# Nanobody variants against a sulfur carrier subunit

The target is the molybdopterin synthase sulfur carrier subunit from the Terrabacteria group.

Target sequence: MVKVLLFAQFQEAAGRESVEIDAAGHPVSHVKSVLKENYGILELDDANVAVNEEYTNMSTELKDGDTVAFIPPVSGG

Starting nanobody, numbered sequentially along the chain: QVQLQESGGGLVQPGGSLRLSCAASGFTFSTSNMYWVRQAPEKGLEWVSTIDAKDGETYYKDSVKGRFTVSRDNAKNTLYLQMNSLKPEDAAQYYCAKTVIDPDDPLILRLSRGQGTQVTVSS

Co-folded model of the target and the binder:
């Protein structure tokens, strides 16, 4: 199981601050797809992602017990 | 009530091909993202491929890109995995899968999968 933290507009869209997803052995992009399918959070395409408090990319492979956070992008203009 | 049934596995020589099928029922197949995952002895569950329901996009683990092709037939509620150029490291139990919300805890999203079909690659 992987814990997923949702902040700001992602938290509002899902109606919850976290979920647990059976995603060990999957890439981070799998978690994004699951959230989009089950909660309709299309804004996730623009999000930064961290695994265990470290920024990473969508191809990073997840392990059992990992924590994934989707972070809204900081817009400069 | 999600039901998934994999078939098409077997024994194949290195470089050979197999086509796996997954018969789906108990949910709306055409709107569900579907996955292929596999499990070899001494290894955990490994993601192989995804097919997105909304845009039809396909995604693959790097080690299978160019060799495996996922497809779906929404009219037949069937998911397919065409496996070409098979290698010994591809030998595993293969499962089709979809994500379901745990009926007792909406904060938990589980991977529902069938019984699997065995792929064995040996010379």
């Amino acid at each position: 199981m992987v814990k997923v933290l949702l902040f700001a507009q992602f938290q509002e869209a899902a109606g919850r601050e976290s979920v647990e997803i059976d995603a060990a052995g999957h890439p981070v992009s799998h978690v994004k797809s699951v959230l989009k399918e089950n909660y309709g959070i299309l804004e996730l395409d623009d999000a930064n992602v961290a695994v265990n408090e470290e920024y990473t990319n969508m191809s990073t492979e997840l392990k059992d017990g990992d924590t994934v956070a989707f972070i809204p992008p900081v817009s400069g203009g | 009530q999600v039901q998934l049934q994999e078939s098409g596995g077997g024994l194949v020589q290195p470089g050979g091909s197999l086509r796996l099928s997954c018969a789906a029922s108990g949910f709306t197949f055409s709107t569900s993202n579907m996955y292929w995952v596999r499990q070899a002895p001494e290894k955990g569950l490994e993601w192989v491929s995804t097919i997105d329901a909304k845009d039809g996009e396909t995604y693959y683990k790097d080690s299978v890109k160019g060799r495996f092709t996922v497809s779906r037939d929404n009219a037949k509620n069937t998911l397919y995995l065409q496996m070409n150029s098979l290698k010994p490291e591809d030998a595993a139990q293969y499962y089709c899968a979809k994500t379901v919300i745990d009926p007792d805890d909406p904060l938990i999203l589980r991977l529902s999968r069938g019984q699997g079909t065995q792929v064995t690659v040996s010379s």

All structures and changes in binding described here are computed, not measured.

## 1. Position 109

Q: Does L to D at nanobody position 109 improve predicted binding over the starting design, our reference?

A: No, it is a large step backward. In CDR3, L109 forms backbone hydrogen bonds with target E20 and D22 and rests against I21. The variant has no reliable pose, probably because a charge suits this nonpolar contact poorly.

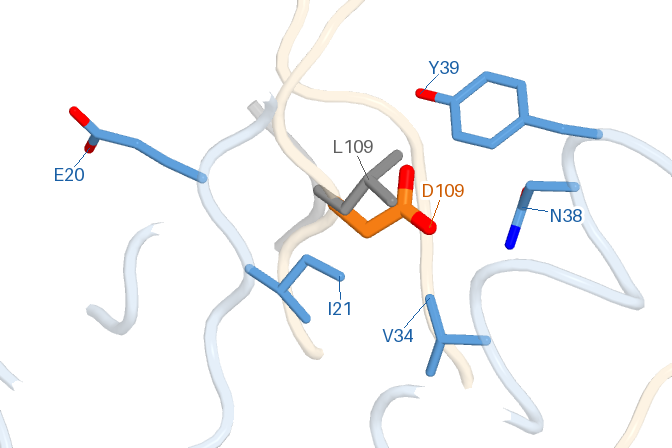
L to D at position 109, overlaid on the reference pose, with the old side chain gray, the new orange, and target E20, I21, V34 and N38 blue. Here and below, any dashes link polar atoms that lie close in one sampled model; the text goes by what most predictions agree on, which may be fewer bonds.

## 2. Positions 32 and 110

Q: Do S to F at position 32 and R to Y at position 110 reduce predicted binding?

A: Yes, sharply. S32 only grazes target E37, as R110 does target D22, yet the variant cannot be placed confidently. These slight contacts do not explain the loss.

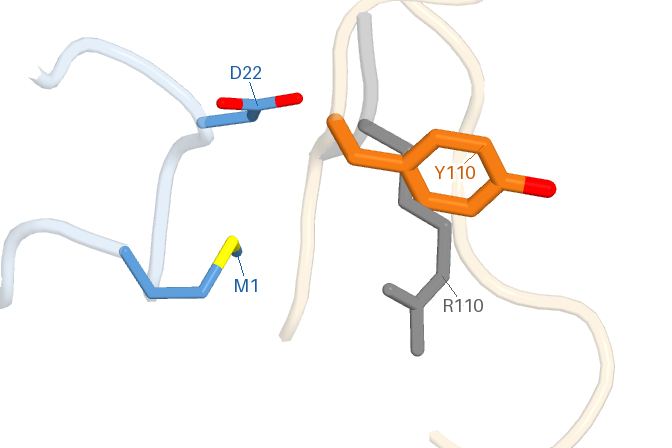
R to Y at position 110, with target M1 and D22.

## 3. Position 108

Q: Which way does I to T at position 108 shift predicted affinity?

A: Neither way, so the reference stays. I108 brushes target M1 and E20, whereas T108 packs against E20. Binder L109 also gains contact with target V34 and N38, without evident benefit.

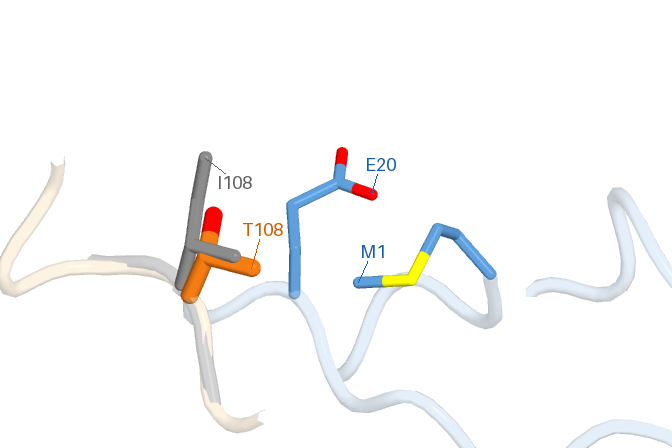
I to T at position 108, with target M1 and E20.

## 4. Positions 107 and 109

Q: How do L to N at position 107 and L to K at position 109 affect modelled affinity?

A: It decreases. The leucines pair with the target backbone, L107 lying against target R16 and L109 against target I21. No dependable pose emerges without them. Lysine's charge is a plausible cause, though neither substitution is tested alone.

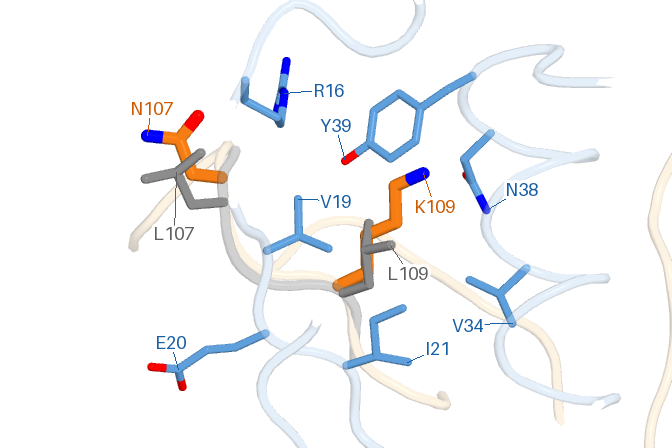
L to N at position 107 and L to K at position 109, overlaid on the reference pose, with target R16, E20 and I21.

## 5. Position 32

Q: Is S to G at position 32 a predicted improvement over the reference?

A: No, it is on par and is not kept. Both residues only skim target E37. Binder N33 adds a hydrogen bond and K98 a salt bridge to that glutamate, with no apparent payoff.

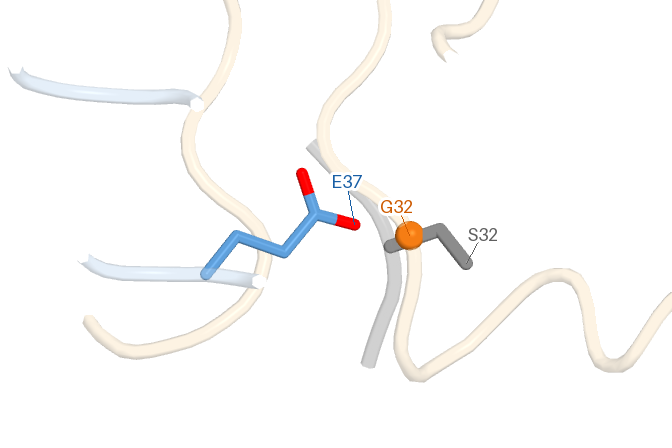
S to G at position 32, with target E37.

## 6. Position 106

Q: Does P to N at position 106 reduce predicted binding?

A: Yes, it does. The P106 backbone hydrogen-bonds to target R16, while the variant's placement is uncertain. Asparagine could make the same bond, so proline's rigidity may be what matters.

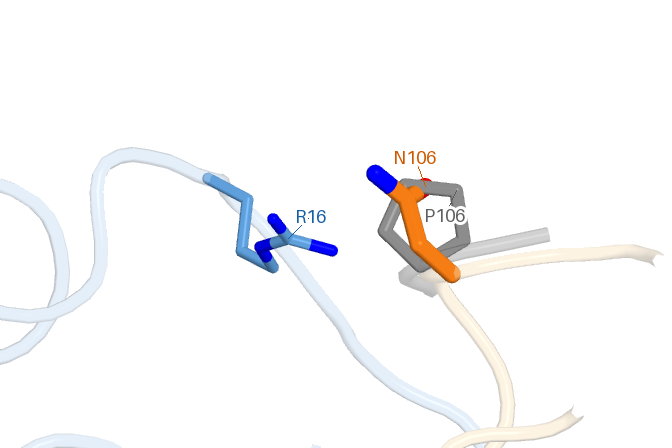
P to N at position 106, with target R16.

## 7. Position 111

Q: In which direction does L to E at position 111 move predicted affinity?

A: Strongly upward, and this variant becomes the reference. Glutamate keeps leucine's packing against target D22, loses the backbone hydrogen bond there, and gains a hydrogen bond to target H26. A carboxylate can engage histidine as leucine cannot, which may explain the gain. Binder Y35 also picks up target H26, and L109 reaches target V34.

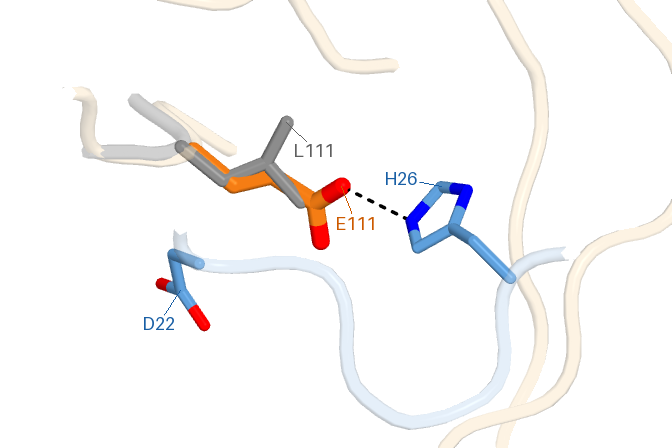
L to E at position 111, with target D22 and H26.

## 8. Position 110

Q: What does R to I at position 110 do to computed affinity?

A: It falls steeply. R110 hardly meets target M1 and D22, yet isoleucine leaves no trustworthy pose. Arginine's charge may complement the acidic target residues nearby, but direct contacts do not explain the result.

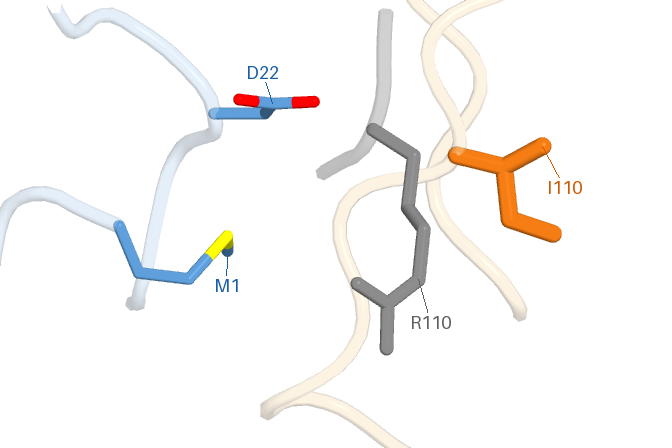
R to I at position 110, overlaid on the reference pose, with target M1 and D22.

## 9. Position 99

Q: Does T to F at position 99 improve on the reference's predicted binding?

A: No, it is a major setback. T99 sits against target V34, and phenylalanine additionally reaches I21, A23 and H26. Binder W47 and T50 also gain contact with target H30. More contact need not mean a better fit: the ring may crowd the interface.

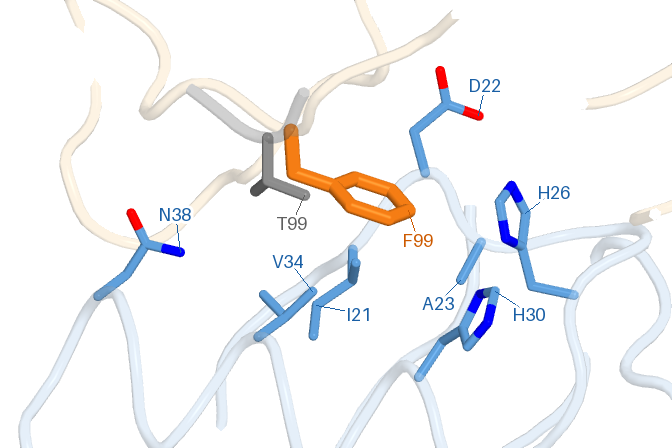
T to F at position 99, with target I21, A23, H26 and V34.

## 10. Positions 99 and 111

Q: Do T to P at position 99 and E to L at position 111 weaken modelled binding?

A: Yes, greatly, and no convincing pose remains. Leucine cannot supply glutamate's hydrogen bond to target H26, and proline may distort CDR3 where T99 meets target V34. Their shares cannot be separated.

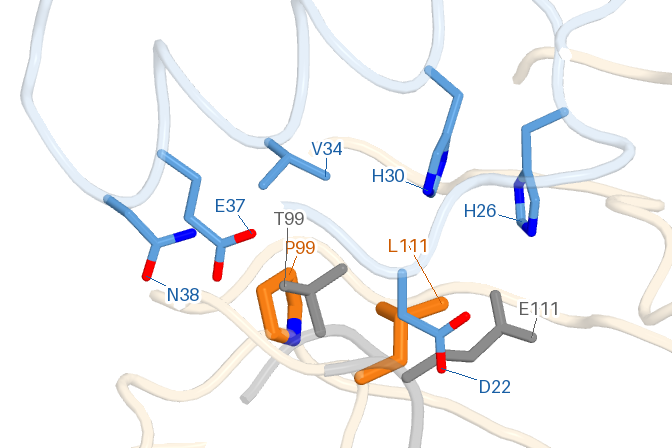
T to P at position 99 and E to L at position 111, with target D22, H26 and V34.

## 11. Positions 99 and 110

Q: Which way do T to G at position 99 and R to H at position 110 shift expected affinity?

A: Far downward, leaving the pose unresolved. Glycine has no side chain to set against target V34, and histidine largely gives up arginine's charge near target D22. Either could be responsible.

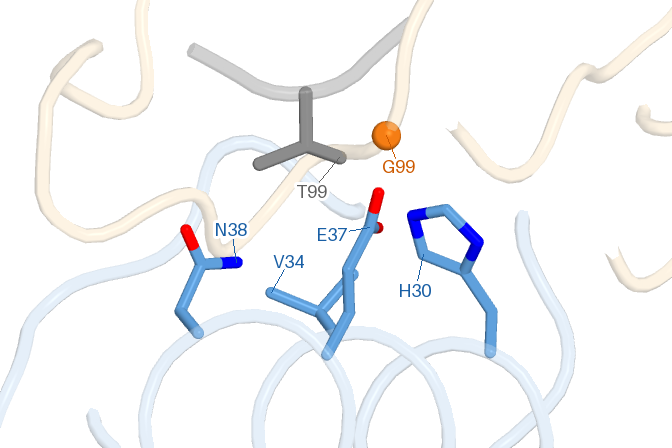
T to G at position 99, overlaid on the reference pose, with target H30, V34, E37 and N38.

## 12. Positions 31 and 35

Q: How do T to S at position 31 and Y to H at position 35 affect predicted affinity?

A: It decreases. In CDR1, residue 31 still grazes target E37, and residue 35 still lies against target H26 and H30. Binder E111 even adds packing with H26, so the contacts leave the decline unexplained.

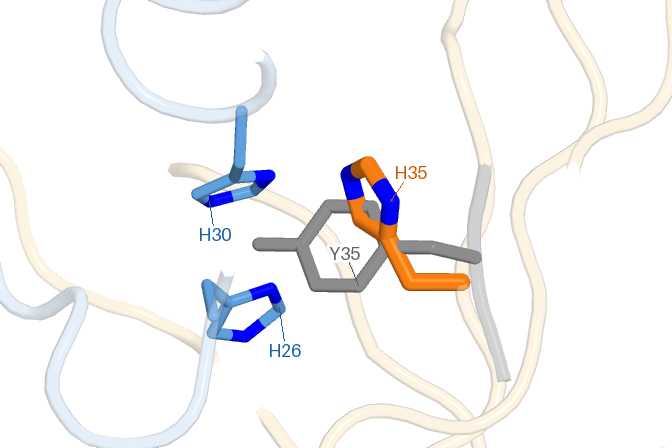
Y to H at position 35, with target H26 and H30.

## 13. Position 107

Q: Is L to V at position 107 an improvement in predicted binding?

A: No, it is level with the reference and is not adopted. Valine preserves both the packing against target R16 and the backbone hydrogen bond with E20, suggesting that leucine's extra length is dispensable.

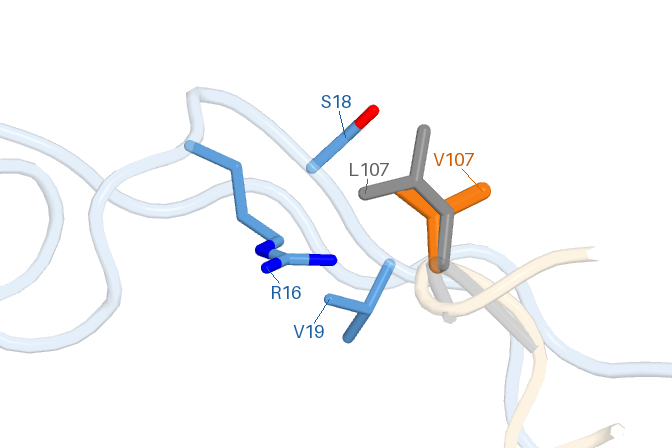
L to V at position 107, with target R16, S18 and V19.

## 14. Positions 107 and 109

Q: Do L to N at position 107 and L to I at position 109 reduce predicted binding?

A: No, they increase it, and both enter the reference. N107 trades packing for a hydrogen bond to target R16, while I109 retains leucine's contacts with target I21, V34 and N38. Both keep their backbone pairing. Packing against target H26 passes from binder Y35 to E111. An amide may suit R16 better, but neither substitution can be credited alone.

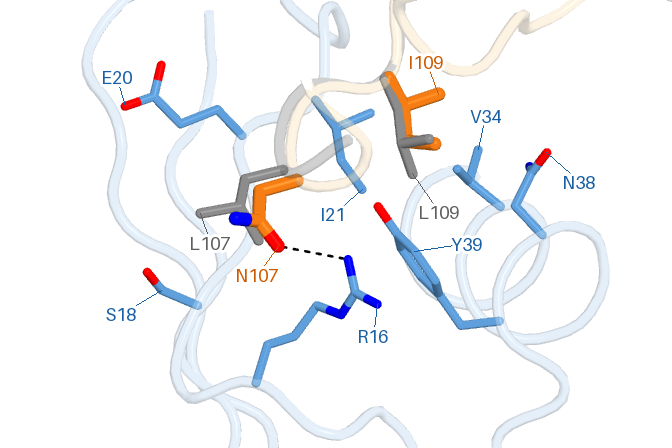
L to N at position 107 and L to I at position 109, with target R16, E20, I21, V34 and N38.

## 15. Positions 33 and 111

Q: In which direction do N to Y at position 33 and E to N at position 111 move computed affinity?

A: Downward. Y33 keeps the contacts with target E37 and adds S33, while binder K98 and T99 also engage E37. N111 hydrogen-bonds to the target D22 backbone but loses glutamate's packing and its bond to target H26, which may outweigh those additions.

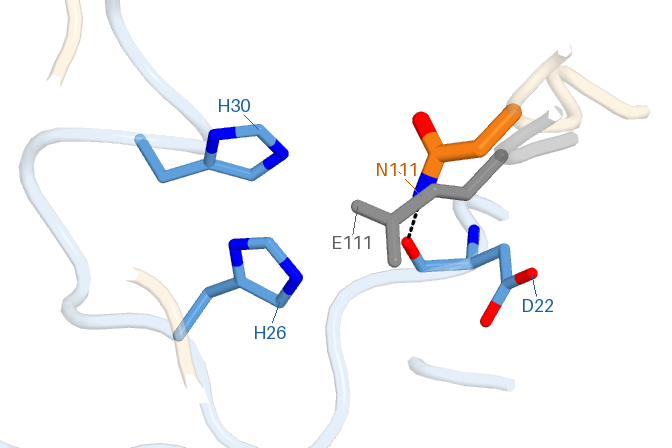
E to N at position 111, with target D22, H26 and H30.

## 16. Position 109

Q: What effect does I to R at position 109 have on predicted affinity?

A: It drops greatly. The pose shifts: residue 109 leaves target I21, V34 and N38 for N48, P73 and V74, and binder K61 loses its salt bridge to target E61. As with aspartate and lysine, a charge seems ill suited to the original site.

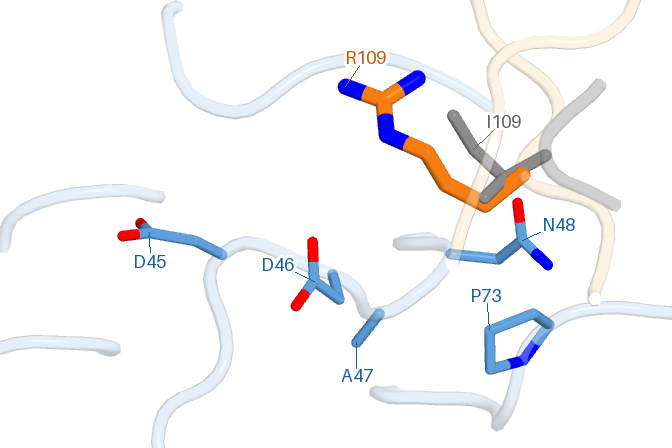
I to R at position 109, with the reference overlaid on the new pose beside target D45, D46, N48 and P73.

## 17. Position 110

Q: Does R to Y at position 110 improve predicted binding over the reference?

A: No, it is much worse, with no reliable placement. Arginine's faint contacts with target M1 and D22 again fail to explain why, though the lost charge remains a possibility.

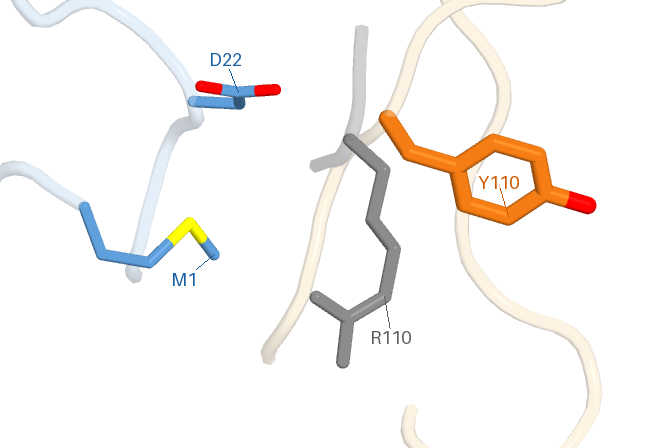
R to Y at position 110, with target M1 and D22.

## The best design

Variant 14 is best overall, carrying L to N at position 107, L to I at position 109 and L to E at position 111. Its predicted binding is far better than the starting design's, and its interface is modelled with moderate confidence.

Final sequence: QVQLQESGGGLVQPGGSLRLSCAASGFTFSTSNMYWVRQAPEKGLEWVSTIDAKDGETYYKDSVKGRFTVSRDNAKNTLYLQMNSLKPEDAAQYYCAKTVIDPDDPNIIRESRGQGTQVTVSS

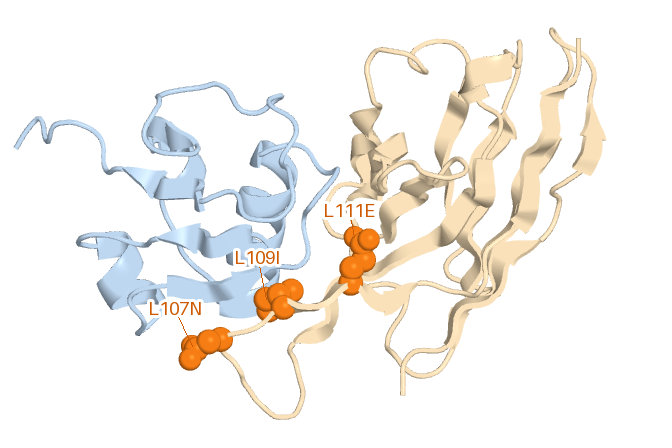
The final complex, with the target pale blue, the binder pale orange and side chains that differ from the start as orange spheres.

## What this target wants

The predictions favor a CDR3 whose backbone, at positions 107 and 109, pairs with target E20 and D22. Position 109 suits a branched nonpolar side chain against target I21 and V34, and 111 suits a glutamate that reaches target H26. Beside target R16, position 107 accepts leucine, valine or, alongside I109, asparagine, while 106 favors proline.

Outside CDR3, binder N33 meets target E37, Y35 meets target H30, W47 meets target G25, H26 and P27, and K61 forms a salt bridge with target E61.

The predictions argue against a charge at 109, a bulky ring at 99, and replacing R110, however slight its contacts look. Threonine remains the safest choice at 99, although glycine and proline appear there only alongside other substitutions.